Substitutions in a minibinder against an I42 family protease inhibitor

The target was a protease inhibitor I42 family protein from Deefgea.

Target sequence: MNKIILASLTALLAVPFCAHAEQILNDANHQQTITVKPKEIFIVKLPANPSTGYMWQFKPPEDGTVKLVGNWKHTPSKKNTPGAGGETTWRLVAGQSGETSLQFFYRRPWEDASVEPAEVREYKIVINSTSSAASTPASAVKPWF

Starting binder sequence: SLELIMQQMKMASYHFKEWAKAEKLKLIKEGKIKSKEEEKEFEKRMRKEERKMQPKYLRRLLREQQ

Modelled complex:
């Protein structure tokens, strides 16, 4: 005689559902301020075409406010198709607190340093352990008059 | 750190190789590379060019940290 059948019903009462989706920063987030929690893992995804010789140059902040987890990764948009382009991805982890700016420069490694980057992406990262009482800037609150 | 510089150098190597593959295909389409032997010579030349690029890029990365 087995009395185990109903044990599965009680497990539903204790399980909080958490959204595990990591924040993804891309072209649309350029020059935005991004709020993250301490130790939050977040992703930067930028379009790139290695066949042009251009690559995203990125150095994590030296103070450790944000750190790179593992290595960069490039995913071609079309497998085994030279010149197809794709995405370069970085996995980042926030520290305990602080603010920093992340800058990504789209350059060819063999070009002289005096050549301006072809593209720049910048993300301001703010580490906040609680819901920010972030007020909408006055210019962002539109009067209905 | 040295690990972050090594990651940047690996990325530069990856992008150089992808550019060289695309350049080879372009030269084949243009009729400037016509044989397997010419392909191999181009690839050998590109490996030499990559080895020249690497110390130049490393020096730039070190300079930019200062």
């Amino acid at each position: 005689m087995n009395k185990i059948i109903l044990a599965s019903l009680t497990a539903l009462l204790a399980v909080p559902f958490c959204a595990h989706a990591e924040q993804i920063l891309n072209d649309a987030n350029h020059q935005q301020t991004i709020t993250v929690k301490p130790k939050e893992i977040f992703i930067v995804k930028l379009p790139a075409n290695p066949s042009t010789g251009y690559m995203w140059q990125f150095k994590p902040p030296e103070d450790g406010t944000v750190k790179l987890v593992g290595n960069w990764k490039h995913t071609p948009s079309k497998k085994n198709t030279p010149g197809a382009g794709g995405e370069t991805t970085w996995r980042l982890v926030a520290g305990q607190s602080g603010e920093t700016s992340l800058q990504f420069f789209y350059r060819r490694p063999w070009e002289d340093a005096s050549v301006e980057p072809a593209e720049v992406r910048e993300y301001k990262i703010v580490i906040n352990s609680t819901s920010s009482a972030a007020s909408t800037p006055a210019s962002a609150v539109k009067p209905w008059f | 750190s040295l690990e972050l510089i090594m990651q940047q150098m690996k990325m530069a190597s990856y992008h150089f190789k992808e550019w060289a593959k695309a350049e080879k295909l372009k030269l084949i389409k243009e009729g400037k590379i016509k044989s397997k032997e010419e392909e191999k010579e181009f690839e050998k030349r590109m490996r030499k060019e990559e080895r020249k690029m690497q110390p130049k890029y490393l020096r730039r990365l070190l300079r930019e940290q200062q």

All structures and binding outcomes described here were computed, and none was confirmed by experiment.

The first design, p.Tyr14Lys + p.Leu25Trp, ranked far lower than the starting binder. Tyr14 had rested against the target's Pro50, Trp72 and His74, and Leu25 against its Pro82. Lysine lacks a flat ring to lay against such residues, a plausible cost, but the model could not place the variant reliably and neither substitution could be singled out.

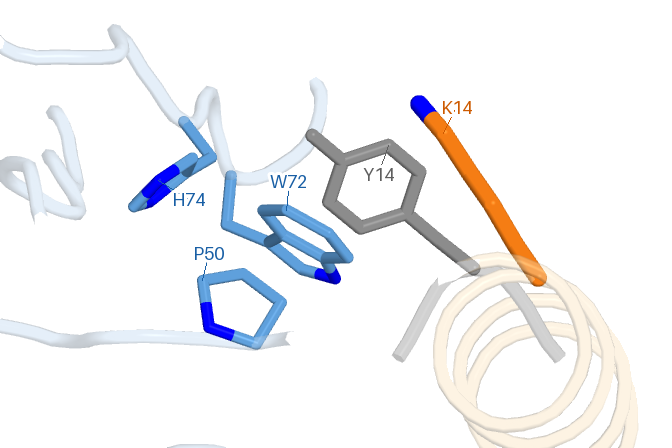
The p.Tyr14Lys substitution beside target Pro50, Trp72 and His74, with the old side chain gray, the new one orange and target residues blue. The close-ups each come from a single predicted structure, whose polar contacts are dashed; a bond that most other predictions lack is treated as absent in the text.

With p.Met11Ile + p.Ala12Lys, predicted affinity decreased sharply, and no dependable binding geometry emerged. Flexible Met11 had reached the target's Met55, Trp72 and Trp90, while Ala12 sat against its Pro109. Isoleucine branches close to the backbone and lysine is long and charged, so either might have fitted poorly.

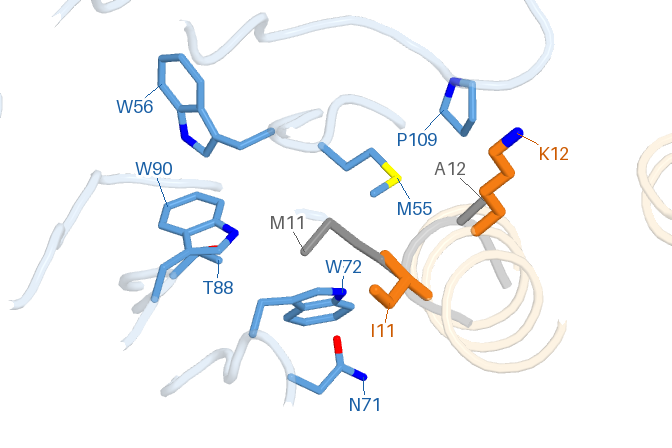
The p.Met11Ile and p.Ala12Lys substitutions among target Met55, Trp72, Trp90 and Pro109.

The combination p.Glu18Leu + p.Leu25His + p.Met53Asp was much less likely to bind, by the model. Binder Glu18, Leu25 and Met53 had touched target Pro50, Pro82 and Trp110, respectively. A short, charged aspartate seemed a poor replacement for methionine against a tryptophan ring, although the modelled complex was too uncertain to show this.

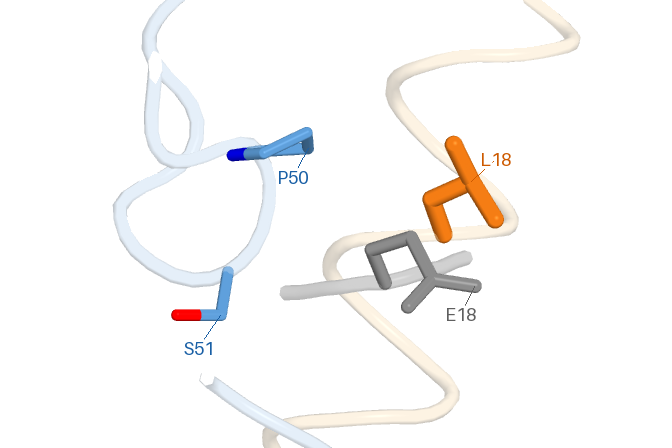
The p.Glu18Leu substitution near target Pro50 and Ser51.

For p.Gln7Asn + p.Met11Gln + p.Glu23Gln, computed binding went up, making this the best design so far and the basis for the next. Gln11 gave up methionine's contact with target Trp90 but stayed against Met55 and Trp72, and it added a hydrogen bond to the target's Trp56 backbone. Glutamine probably suited this site by combining similar reach with a polar tip. The shorter Asn7 lost a hydrogen bond to the target's Gly70 backbone while retaining those to Asn71 and Trp72. Binder position 23 had no lasting contact either way. The gain could be credited only to the set.

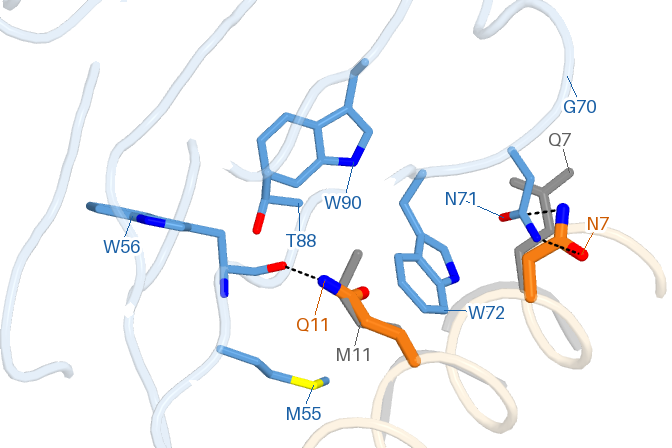
The p.Met11Gln and p.Gln7Asn substitutions beside target Met55, Trp56, Gly70, Asn71 and Trp72.

The predicted effect of p.Lys10Pro + p.Ala12Leu + p.Gln65Asn was strongly negative. Leu12 met target Met55 and Pro109 as alanine had, and binder positions 10 and 65 remained marginal. Binder Arg60 gained a hydrogen bond to the target's Pro109 backbone, but Leu4 and Asn7 stopped packing against target Pro60 and Asn71. Proline lacks the backbone NH that a helix needs and may have distorted the binder's first helix.

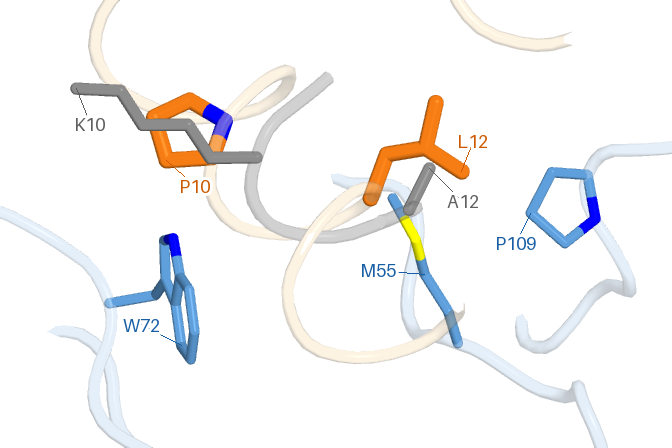
The p.Ala12Leu and p.Lys10Pro substitutions near target Met55, Trp72 and Pro109.

Computed binding went down steeply with p.Asn7Ser + p.His15Asp + p.Arg60Ser. Asn7 had bonded to target Asn71, His15 had lain against target Pro50 and Met55 while bonding to the Tyr54 backbone, and Arg60 had reached the target's Glu111 backbone. The smaller replacements may have fallen short of these partners, but no trustworthy complex was available to check.

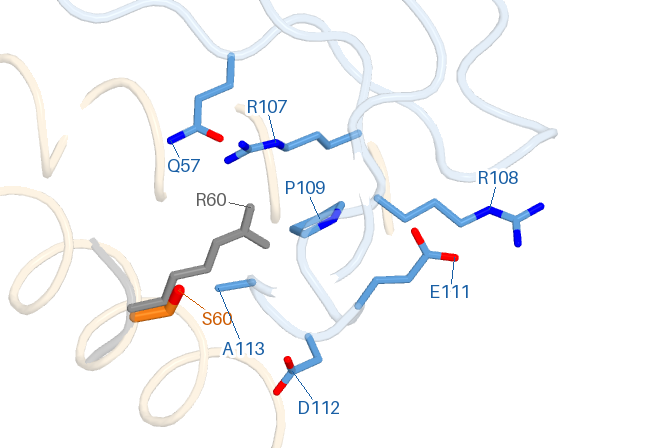
The p.Arg60Ser substitution near target Arg107, Glu111 and Ala113, with the variant superposed on the earlier design's pose.

The pair p.Leu4Val + p.Gln8Lys ranked far below the best design so far. The shorter Val4 no longer held leucine's contact with target Pro60. Lys8 preserved the hydrogen bond to the target's Phe58 backbone, but binder Glu64 lost its bond to target Gln57. Reduced nonpolar contact and a new positive charge near target Lys59 could both have contributed.

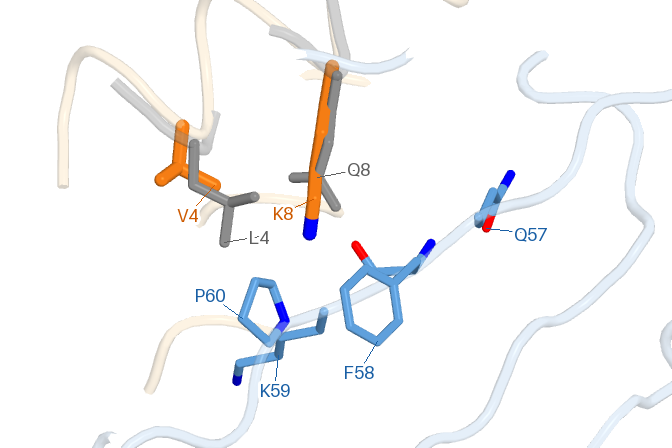
The p.Gln8Lys and p.Leu4Val substitutions beside target Gln57, Phe58, Lys59 and Pro60.

Predicted affinity decreased for p.Leu2Ser + p.Gln8Lys + p.Leu25Gln. Binder position 2 stayed out of regular contact, and Gln25 still touched target Pro82. This time Lys8 failed to bond to the target's Phe58 backbone, and binder Glu64 lost both its hydrogen bond to target Gln57 and its salt bridge to Arg107. Both Lys8 designs had disturbed Glu64, suggesting that the lysine unsettled this polar network.

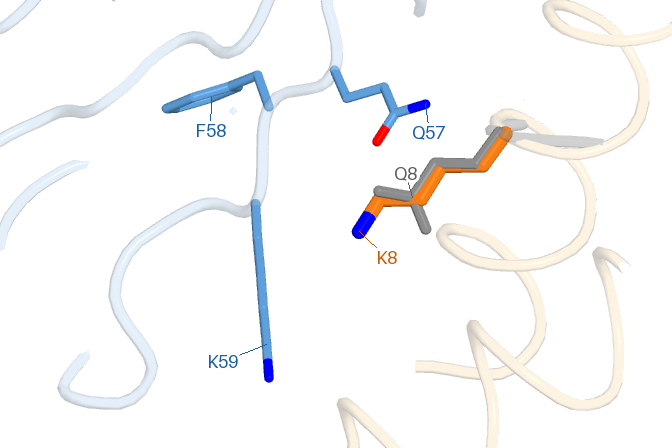
The p.Gln8Lys substitution beside target Gln57, Phe58 and Lys59.

A design carrying p.Ala12Leu + p.Arg60Gln ranked lower. Leu12 kept target Pro109 but lost Met55. Arg60 had packed against target Arg107 and Ala113 and bonded to the Glu111 backbone, whereas Gln60 only grazed this region. The salt bridge from binder Glu64 to target Arg107 also disappeared. Arginine's reach may have been worth the like-charge repulsion from Arg107, though Leu12 could also have caused the decline.

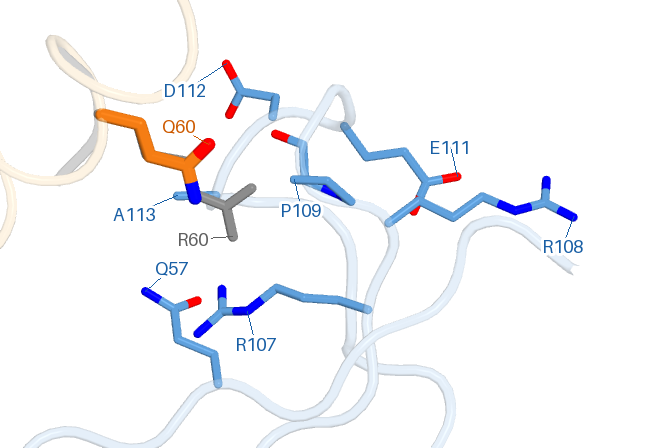
The p.Arg60Gln substitution near target Arg107, Pro109, Glu111 and Ala113.

With p.Leu25Phe + p.Gln65Ala, computed binding was essentially unchanged, and the substitutions were not kept. Phe25 lay against target Pro82 as leucine had, and binder position 65 still only brushed target Lys59 and Glu62. Both peripheral sites appeared to allow some variation in size.

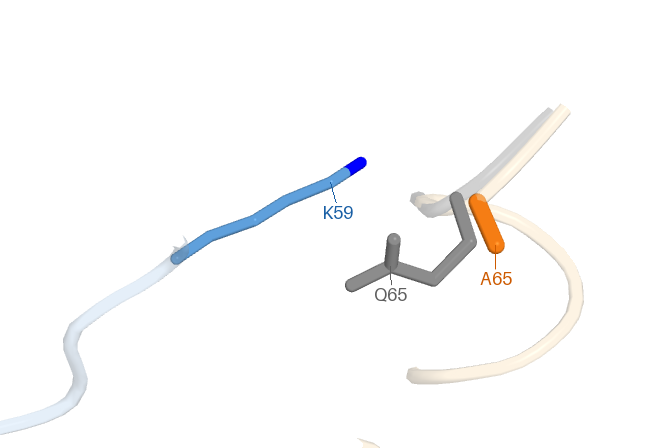
The p.Gln65Ala substitution near target Lys59.

The predicted effect of p.Lys10Gln + p.Leu61Ile was positive, and this became the best design so far, with both substitutions carried forward. Lys10 had scarcely reached target Trp72, whereas Gln10 packed against that ring and hydrogen-bonded to target Asn71. A neutral amide can both donate and accept hydrogen bonds, making it a natural partner for asparagine. Ile61, like leucine, only skimmed target Gln57. Gln10 was therefore the likelier source of the gain, although it was not tested alone.

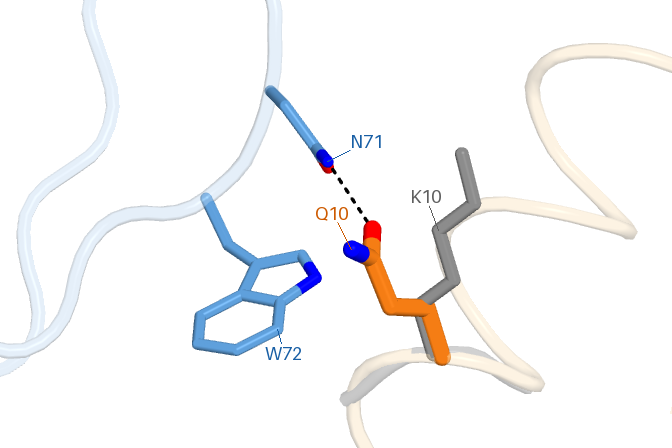
The p.Lys10Gln substitution beside target Asn71 and Trp72.

The design with p.Trp19Tyr + p.Tyr57Phe ranked about level with the best design so far and did not replace it. Tyr19 covered the same target residues as tryptophan, Ser51, Thr52, Gly53 and Trp110, while Phe57 retained target Met55 and Pro109. An aromatic ring seemed sufficient at each site. Binder Gln8 lost its bond to the target's Phe58 backbone without an evident net cost.

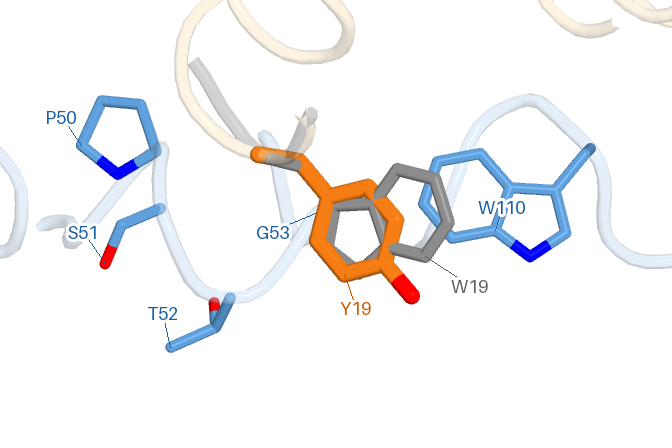
The p.Trp19Tyr substitution beside target Ser51, Thr52, Gly53 and Trp110.

For p.Ala22Val + p.Glu64Gln, predicted affinity decreased. Val22 kept target Ser51 and added contact with Pro82. Gln64 retained a backbone hydrogen bond with target Lys59 but lost the bond to Gln57 and the salt bridge to Arg107. Because glutamine is nearly the same size as glutamate, the missing negative charge was the more plausible cause.

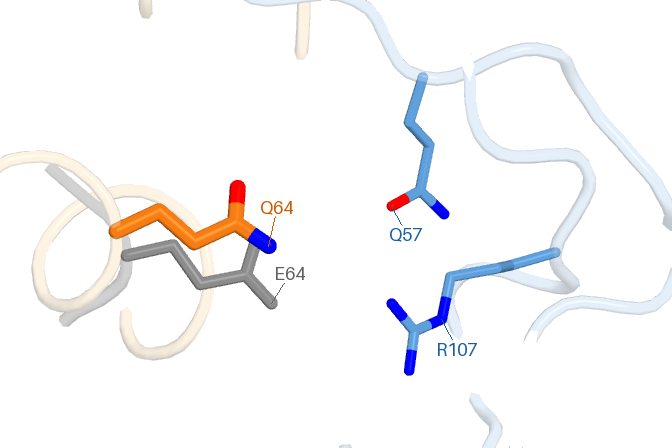
The p.Glu64Gln substitution near target Gln57 and Arg107.

Introducing p.Gln8Arg + p.Phe16Ile + p.Glu18Gly made the binder far less likely to bind, by the model, and left its placement unresolved. Gln8 had bonded to the target's Phe58 backbone, Phe16 had lain against target Trp110, and Glu18 against target Pro50. Another positive charge at position 8, a lost aromatic ring and a helix-weakening glycine were all possible liabilities.

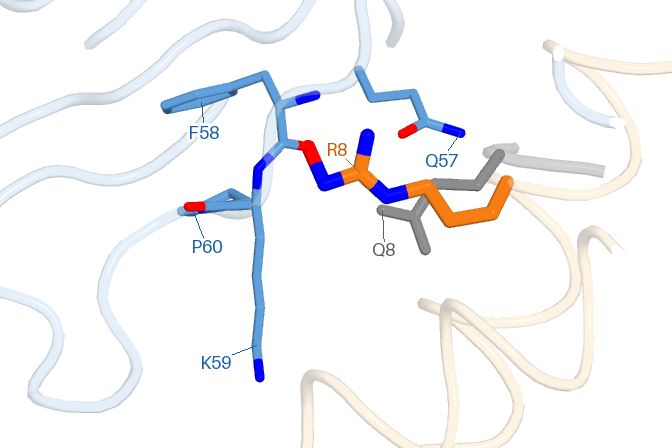
The p.Gln8Arg substitution near target Gln57, Phe58, Lys59 and Pro60.

Computed binding went down greatly with p.Glu18Phe + p.Tyr57Leu. Phe18 still touched target Pro50, but binder Tyr14 no longer did, perhaps displaced by the new ring. Leu57 kept target Pro109 and lost Met55. Since phenylalanine had preserved both contacts, spanning them may have required an aromatic side chain at position 57.

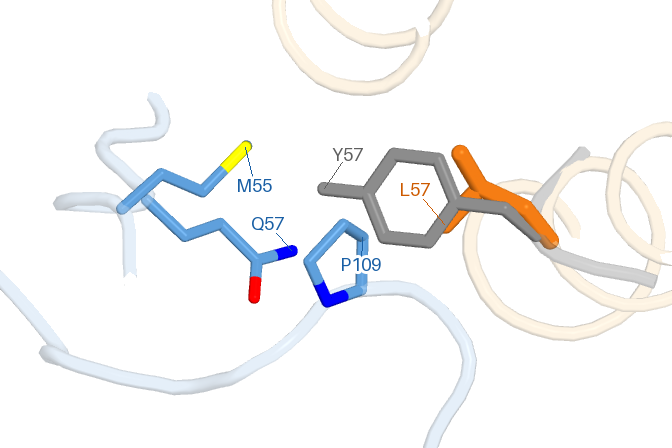
The p.Tyr57Leu substitution near target Met55, Gln57 and Pro109.

The set p.Gln11Glu + p.Tyr14Phe + p.Lys56Arg had a negative predicted effect. Glu11 remained against target Met55 and Trp72 but lost the bond to the Trp56 backbone, perhaps because a carboxylate cannot donate a hydrogen bond. Phe14 kept tyrosine's partners, whereas Arg56 lost lysine's bond to the target's Trp110 backbone. Binder Leu25 and Tyr57 also slipped from target Pro82 and Met55, respectively.

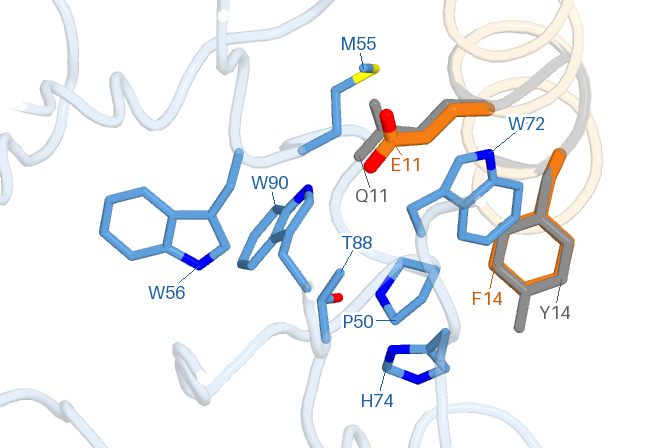
The p.Gln11Glu and p.Tyr14Phe substitutions among target Pro50, Met55, Trp56, Trp72 and His74.

Predicted affinity decreased greatly with p.Asn7Asp + p.Gln11Tyr + p.Ala12Phe. Asp7 lost the hydrogen bonds to target Asn71 and Trp72. Tyr11 still bonded to the target's Trp56 backbone and also packed against that residue, while Phe12 lost target Met55. Although binder Ile61 moved against target Gln57, Leu4, Tyr14 and Trp19 lost target Pro60, Pro50 and Ser51, respectively. Losses spread along the first helix suggested that the bulky neighbors had shifted it.

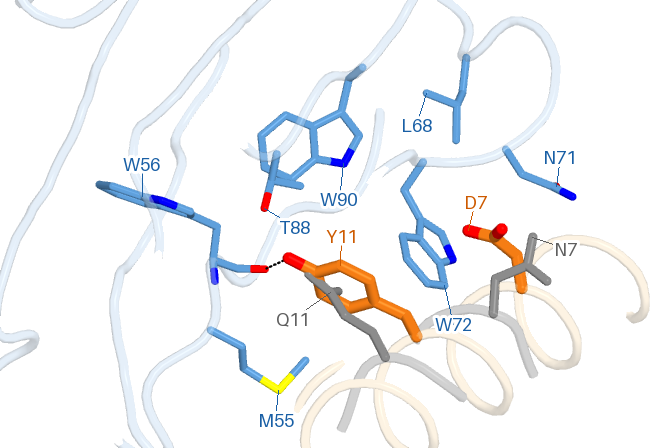
The p.Gln11Tyr and p.Asn7Asp substitutions near target Met55, Trp56, Asn71 and Trp72.

With p.Leu4Met + p.Gln11Gly, the design ranked lower. Met4 maintained contact with target Pro60, but Gly11, lacking a side chain, hardly met target Met55 and Trp72 and made no bond to Trp56. Binder His15 gained contact with target Trp72, while Asn7 lost its bond to that residue, Gln8 its bond to target Phe58, and Tyr14 its contact with target His74. Emptying this central site probably loosened its surroundings.

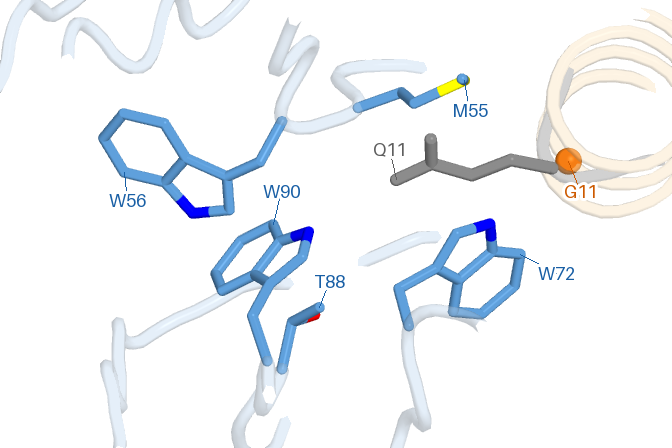
The p.Gln11Gly substitution near target Met55, Trp56, Trp72 and Trp90.

The best design overall carried p.Gln7Asn + p.Lys10Gln + p.Met11Gln + p.Glu23Gln + p.Leu61Ile. It ranked far higher than the starting binder, and its interface was predicted with confidence.

Final binder sequence: SLELIMNQMQQASYHFKEWAKAQKLKLIKEGKIKSKEEEKEFEKRMRKEERKMQPKYLRRILREQQ

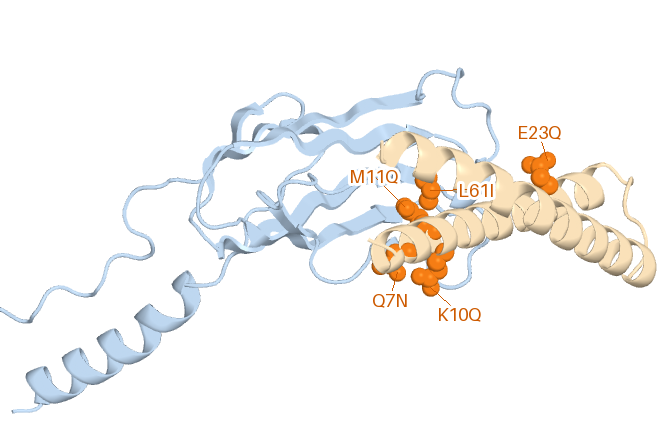
The final complex, with the target pale blue, the binder pale orange and side chains that differ from the start shown as orange spheres.

Taken together, the predictions favored neutral amides along the binder's first helix: Asn7 and Gln10 at target Asn71 and Trp72, Gln8 at the Phe58 backbone, and Gln11 lying against Met55 and Trp72 while bonding to the Trp56 backbone. Around these they favored a long nonpolar residue at binder position 4 for target Pro60, a small Ala12 against target Met55 and Pro109, and rings at binder positions 14, 15, 16 and 19 to cover target Pro50, Trp72 and Trp110. On the second helix, the preferred residues were Met53 and an aromatic residue at 57 near target Pro109, Lys56 and Arg60 reaching the target's Trp110 and Glu111 backbone, and a negative Glu64 facing target Gln57 and Arg107.

The predictions disfavored designs with a positive charge at binder position 8, proline at 10, a larger residue at 12, a replacement for Glu18, or glycine, glutamate, isoleucine or tyrosine at 11. Tyr19, Phe25, Phe57 and Ala65 appeared to be tolerated in the binder. Because every design combined substitutions, these preferences remained inferences about the individual positions.